# Editing a minibinder against a Corynebacterium DUF3168 protein

The target is a DUF3168 domain-containing protein from Corynebacterium, or possibly one domain of it. Its site combines helix, strand and loop residues, and faces helices 1 and 4 of a 92-residue minibinder.

Target sequence: MIQEIIDHVLAALKGAEIPATADVRNISAPGCFVTVTKILADVALSGSYTAEGSITCVVKDLGGLQDIKNLSGLADKVIPALHAANVWVKSVDTNHQATPPTGGTLPAIRINYEVAL

Starting binder: SLRAAQLKEIEKHERLFARHLPEVAGIIREAFRKVKEALREDAFNVDEAAAELFDEFLEKLRRAGVSDDHVEQVRQFTENLIRFFREAAAKA

Co-folded model of the target and the binder:
């Protein structure tokens, strides 16, 4: 269930040639880190379930306006890739940071998504 | 069965849209009811379903005040659904 959802979202991103991982130790910049935050019990029962999660997209810290440009460019690739895979974009947190285990804090956006599988 | 897979995919889209756009749930359910009815009556035609889901349905959402961003996201998802139907028809 959770792994199936992660694999679906990763496939959507990788299919669009966007580096993506669900392992925080493998985060690369530019790239996306995929999580599942909630599984909704859907008793309306067409044999599917609904999941919520977040995708943290990071870029290299080049400073100032360049980081904003690079994050915008990454979002412009990520969002259509999600839509093509039936991943609904709920919101985008534009004032975000990510701190992988190594490499320090990176400029980020966080995309909050929902998908039914 | 093919019909069961088509109905399941239709219902997944309908529920997704109704959950995120509850103020227009009636419009969503009516549009998808027409498509489901055609499928159940063995009268399903993908081009007619596309016209209902792209031309009439999206216009009703716009007239009901749904934001351009939400209409665009609905449009992209209905395009995915129509692609699914066309791929299924090609296998038949």

Nothing here comes from an experiment: structures and effects on binding alike are computed.

Each step edits the template, meaning the best design so far, and only a superior design replaces it. Edited residues always belong to the binder, and the partners they touch belong to the target.

## Phenylalanine in place of His13

His13, on helix 1, only grazes the target's loop residue Asn86. What does a nonpolar ring do here?

It is predicted to boost binding and enters the template. Phe13 rests against Asn86, though the gain may owe more to its hydrophobic character than to that contact.

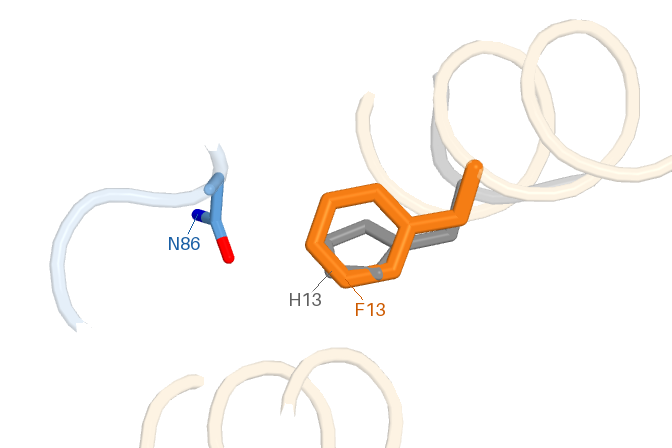
Phenylalanine (orange) in place of His13 (gray), with target Asn86 in blue. Only one of the repeated predictions is pictured each time, with dashes for its possible hydrogen bonds; the description keeps to bonds found in a majority of the models.

## Alanine in place of Gln76

Gln76, on helix 4, lies against the target's helical His83. Does its length matter?

The score is about level, so the template stays. Alanine still reaches His83, suggesting that the amide adds little.

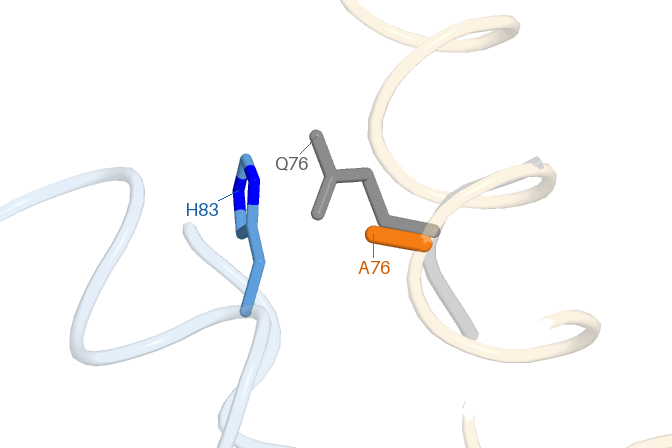
Alanine in place of Gln76, beside target His83.

## Asparagine in place of His20, arginine in place of Asn45

His20, on helix 1, touches target Trp88 and Lys90 and hydrogen-bonds to Glu114, while Asn45, in a loop, has no lasting partner. How does this pair fare?

It is superior by the score, and both edits carry forward. Asn20 hydrogen-bonds to Trp88 and Glu114, and Arg45 finds no partner. A smaller residue may fit position 20 better, but neither edit is tested alone.

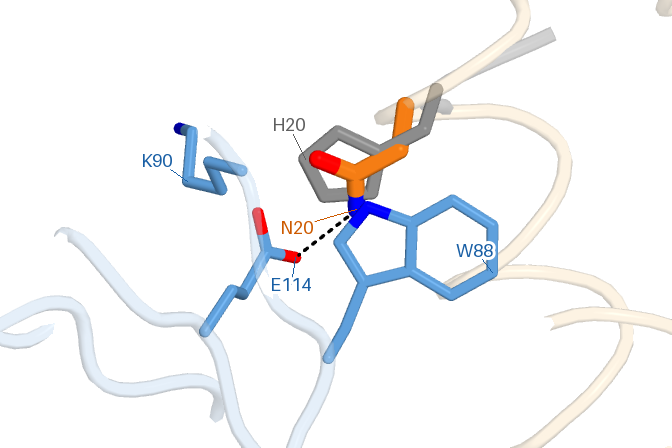
Asparagine in place of His20, with target Trp88, Lys90 and Glu114.

## Serine in place of Glu11, aspartate in place of Asn80

Glu11, on helix 1, brushes target Leu45. Asn80, on helix 4, hydrogen-bonds to Asn86 and the His83 backbone. What follows from changing both?

Predicted binding diminishes sharply. Ser11 loses touch, and Asp80 keeps only Asn86. Aspartate cannot donate a hydrogen bond to a backbone carbonyl, a likely cause.

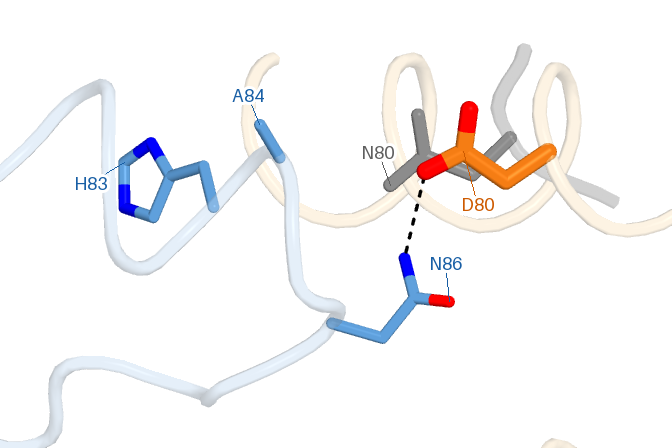
Aspartate in place of Asn80, with target His83, Ala84 and Asn86.

## Lysine in place of Arg15, valine in place of Asn20

Arg15, on helix 1, forms a salt bridge with target Asp42, and Asn20 bonds to Trp88 and Glu114. Are these polar links needed?

Apparently not: the score hardly moves, and the template stands. Lys15 touches Asp42 and Leu45, while Val20 meets Trp88 and Glu114, perhaps substituting packing for hydrogen bonds.

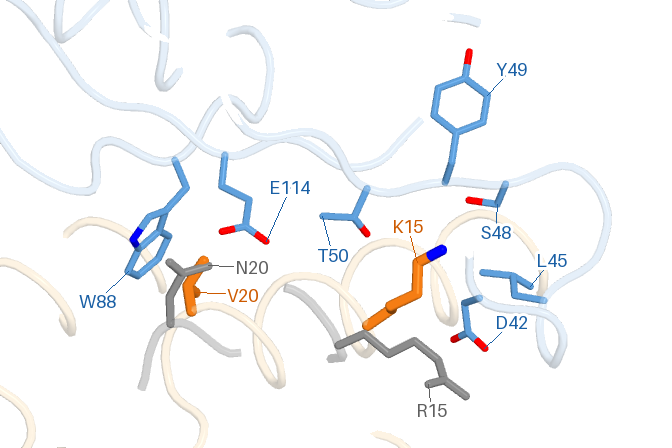
Lysine in place of Arg15 and valine in place of Asn20, near target Asp42, Leu45, Trp88 and Glu114.

## Valine in place of both Lys8 and Phe17

On helix 1, Lys8 skims target Leu45 and Phe17 leans on Trp88. Can two valines serve?

Predicted binding is essentially unchanged, and neither is kept. Neither valine holds a target contact, so the ring at position 17 seems dispensable.

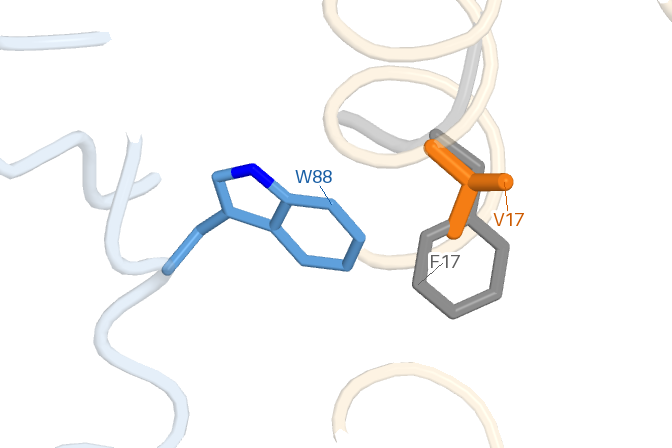
Valine in place of Phe17, with target Trp88.

## Valine in place of Phe77

Phe77, on helix 4, spans target His83, Asn86, Val87 and Trp88. What does the same swap do here?

The design is inferior by the score. Val77 only just reaches Asn86, and is probably too small to cover this patch.

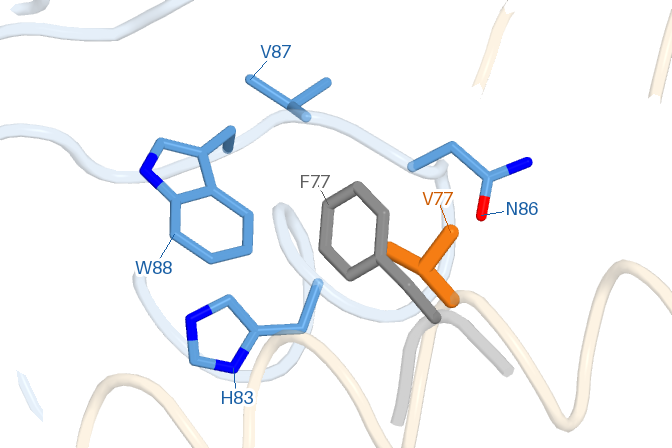
Valine in place of Phe77, with target His83, Asn86, Val87 and Trp88.

## Lysine in place of Arg15, phenylalanine in place of Gln73

Arg15 pairs with target Asp42. Gln73, on helix 4, touches Trp88 and hydrogen-bonds to His83 and the Val89 backbone. How do their replacements compare?

They are predicted to diminish binding greatly. Lys15 loses the bridge, and Phe73 meets His83 and Trp88 without hydrogen bonds. Since Lys15 is tolerated in an earlier pair, the bulky ring is the likelier cause.

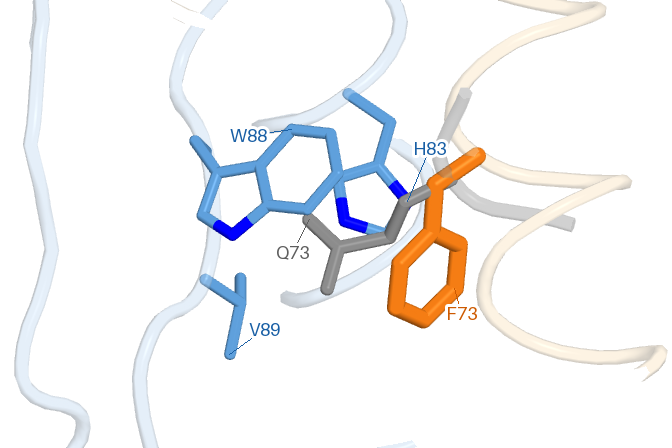
Phenylalanine in place of Gln73, with target His83, Trp88 and Val89.

## Valine in place of Arg15, isoleucine in place of Gln73

The same links to target Asp42, His83 and Val89 are in play. What about branched aliphatic side chains?

The result is roughly a tie, leaving the template alone. Val15 grazes Thr50, and Ile73 sits against His83 and Trp88. Isoleucine also lacks the hydrogen bonds, so size or shape may explain phenylalanine's result.

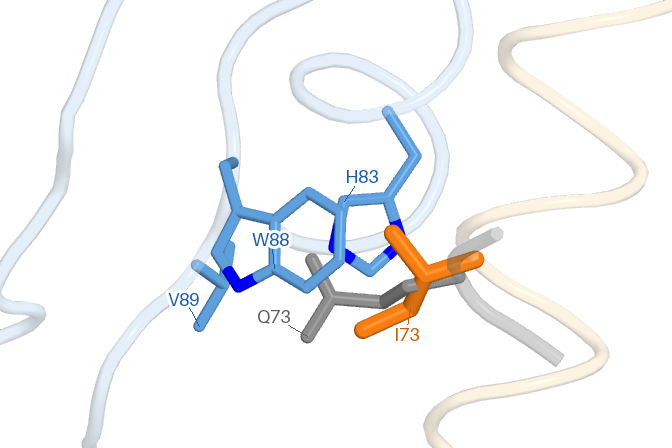
Isoleucine in place of Gln73, with target His83, Trp88 and Val89.

## Lysine in place of Leu16

Leu16, on helix 1, contacts the target's strand residues Trp88 and Glu114. Does a positive charge suit this spot?

By the score, it is far inferior. Lys16 keeps Trp88 and bonds to the Asn86 backbone, but forms no bridge to Glu114. Partly burying an unpaired charge probably costs more than the bond repays.

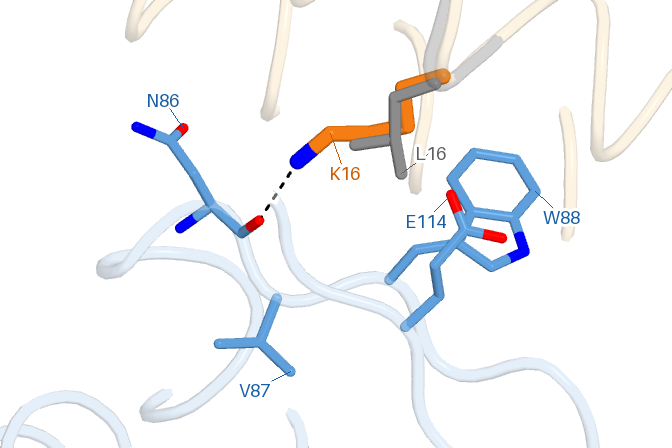
Lysine in place of Leu16, with target Asn86, Trp88 and Glu114.

## Asparagine in place of Arg15, tyrosine in place of Asn80

Arg15 bridges to target Asp42, and Asn80 bonds to His83 and Asn86. What if one shrinks and the other grows?

Modelled binding diminishes steeply. Asn15 has no partner, and Tyr80 touches Asn86 but makes neither bond. Given the earlier tolerance at position 15, suspicion falls on tyrosine.

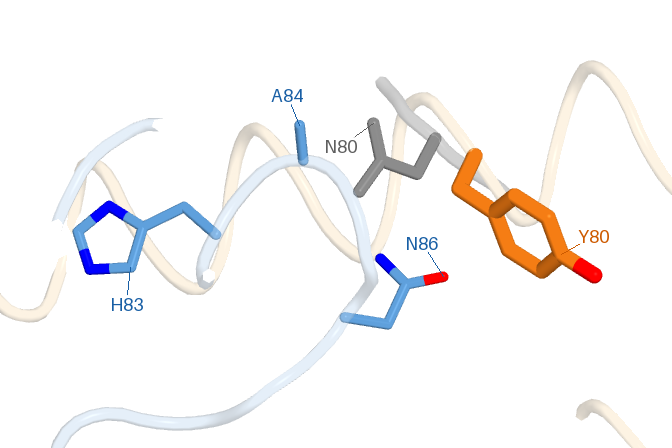
Tyrosine in place of Asn80, with target His83, Ala84 and Asn86.

## Aspartate in place of Glu11, lysine in place of Phe17

Glu11 lightly meets target Leu45, and Phe17 flanks Trp88. How do two charged replacements do?

They prove inferior by the score. Asp11 loses contact, while Lys17 still touches Trp88. As valine is tolerated at 17, the trouble may be charge among nonpolar neighbors.

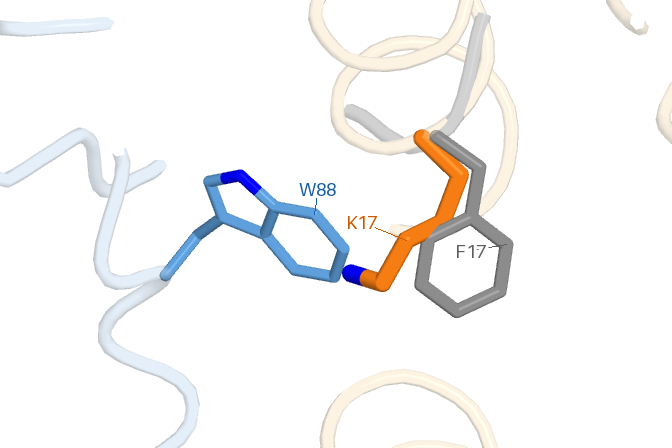
Lysine in place of Phe17, beside target Trp88.

## Isoleucine in place of Phe13, alanine in place of Leu21

Phe13 rests on target Asn86, and the binder's loop residue Leu21 on Trp88. Does trimming them register?

Hardly: the score is similar and the template holds. Ile13 scarcely reaches Asn86 and Ala21 leaves Trp88, so neither contact looks essential.

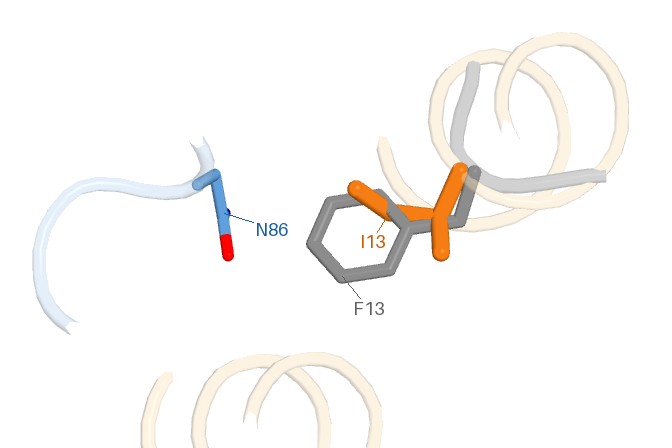
Isoleucine in place of Phe13, with target Asn86.

## Leucine in place of Phe77, alanine in place of Asn80

Both old residues engage target His83 and Asn86, and Phe77 adds Val87 and Trp88. Will smaller nonpolar residues do?

The pair is greatly inferior by the score. Leu77 retains only His83, and Ala80 makes glancing contacts. Lost packing and lost hydrogen bonds may both contribute.

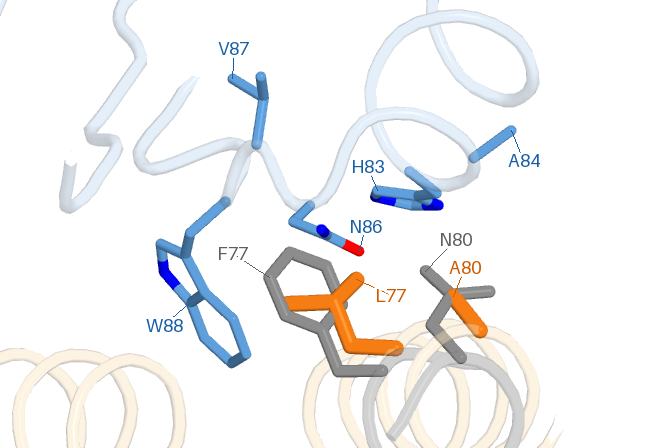
Leucine in place of Phe77 and alanine in place of Asn80, with target His83, Asn86, Val87 and Trp88.

## Glutamate in place of Gln73, histidine in place of Phe77

Gln73 and Phe77 share target His83 and Trp88. What happens with similar shapes but greater polarity?

A large loss of binding is predicted. Glu73 keeps both hydrogen bonds and His77 loses only His83, so contacts explain little. Stripping water from these more polar groups may be costly.

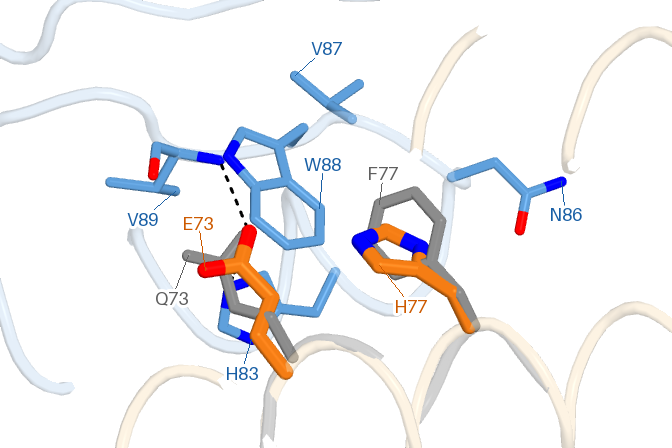
Glutamate in place of Gln73 and histidine in place of Phe77, with target His83, Asn86, Trp88 and Val89.

## Glutamate in place of Lys12, threonine in place of Leu21

Lys12, on helix 1, lies along target Ala116 and Leu117, while Leu21 touches Trp88. Where does this step lead?

It is predicted to diminish binding. Glu12 keeps only Ala116, and Thr21 has no partner. The target's terminal carboxylate at Leu117 might repel glutamate, though threonine could share the blame.

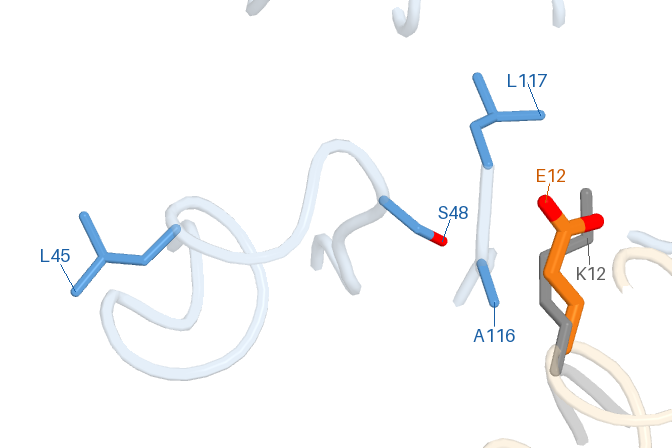
Glutamate in place of Lys12, near target Ser48, Ala116 and Leu117.

## Tyrosine in place of Arg19, arginine in place of Gln73

Arg19, on helix 1, forms salt bridges with target Glu52 and Glu114, and Gln73 engages His83, Trp88 and Val89. What comes of relocating the positive charge?

The design is far inferior by the score, and the binder shifts on the target. Tyr19 now meets Val89, and Arg73 meets Trp88 and Ala116. Lost bridges or crowding at 73 could be responsible.

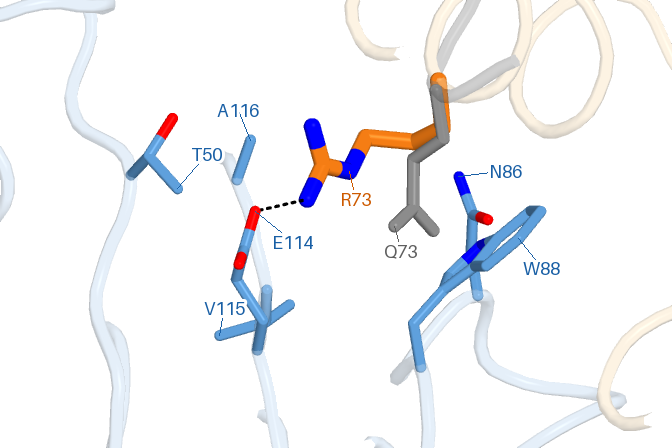
Arginine in place of Gln73, with the old binder overlaid on the new pose, near target Trp88, Glu114 and Ala116.

## Phenylalanine in place of Asp69, aspartate in place of His70

On helix 4, Asp69 has no lasting partner and His70 touches target Trp88. How does this exchange turn out?

It is predicted to boost binding, and both edits join the template. Phe69 settles against Ile79 and Val89, while Asp70 only skims Trp88. The new hydrophobic contact plausibly helps, although the edits are not separated.

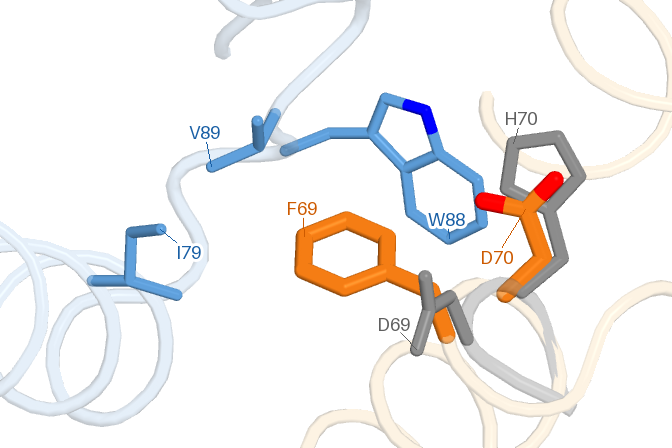
Phenylalanine in place of Asp69 and aspartate in place of His70, with target Ile79, Trp88 and Val89.

## The resulting design and what the target wants

The best design carries Phe13, Asn20, Arg45, Phe69 and Asp70. It is far superior to the start by the score, and its interface is predicted with confidence.

Final binder: SLRAAQLKEIEKFERLFARNLPEVAGIIREAFRKVKEALREDAFRVDEAAAELFDEFLEKLRRAGVSDFDVEQVRQFTENLIRFFREAAAKA

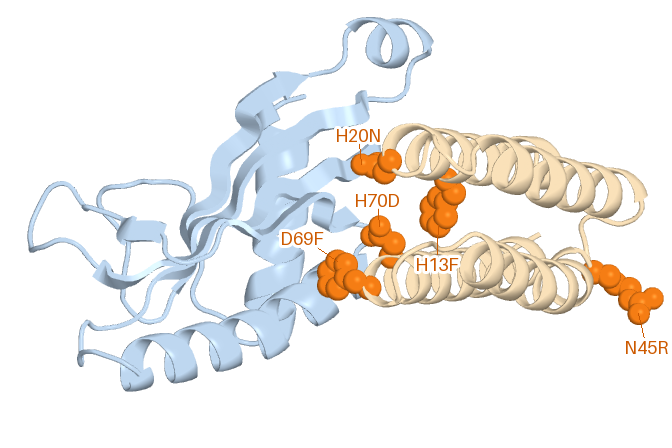
The final complex, with the target pale blue, the binder pale orange and side chains that differ from the start as orange spheres.

The predictions favor a binder that surrounds target Trp88 with mostly nonpolar side chains and holds the nearby His83 and Asn86. On the binder, that means a hydrophobic Leu16, a large nonpolar ring at 77, a hydrogen-bonding amide at 80, and a neutral, medium-sized residue such as glutamine or isoleucine at 73. A hydrophobic residue is also favored at 13. Paired edits suggest, less firmly, a compact residue at 20, a nonpolar ring at 69, and keeping Lys12 and Arg19.

Binder positions 8, 15 and 76 appear more forgiving. The predictions disfavor lysine at 16 and valine at 77 and, from paired edits, lysine at 17, charge or aromatic bulk at 73, leucine or histidine at 77, and every tested replacement for Asn80.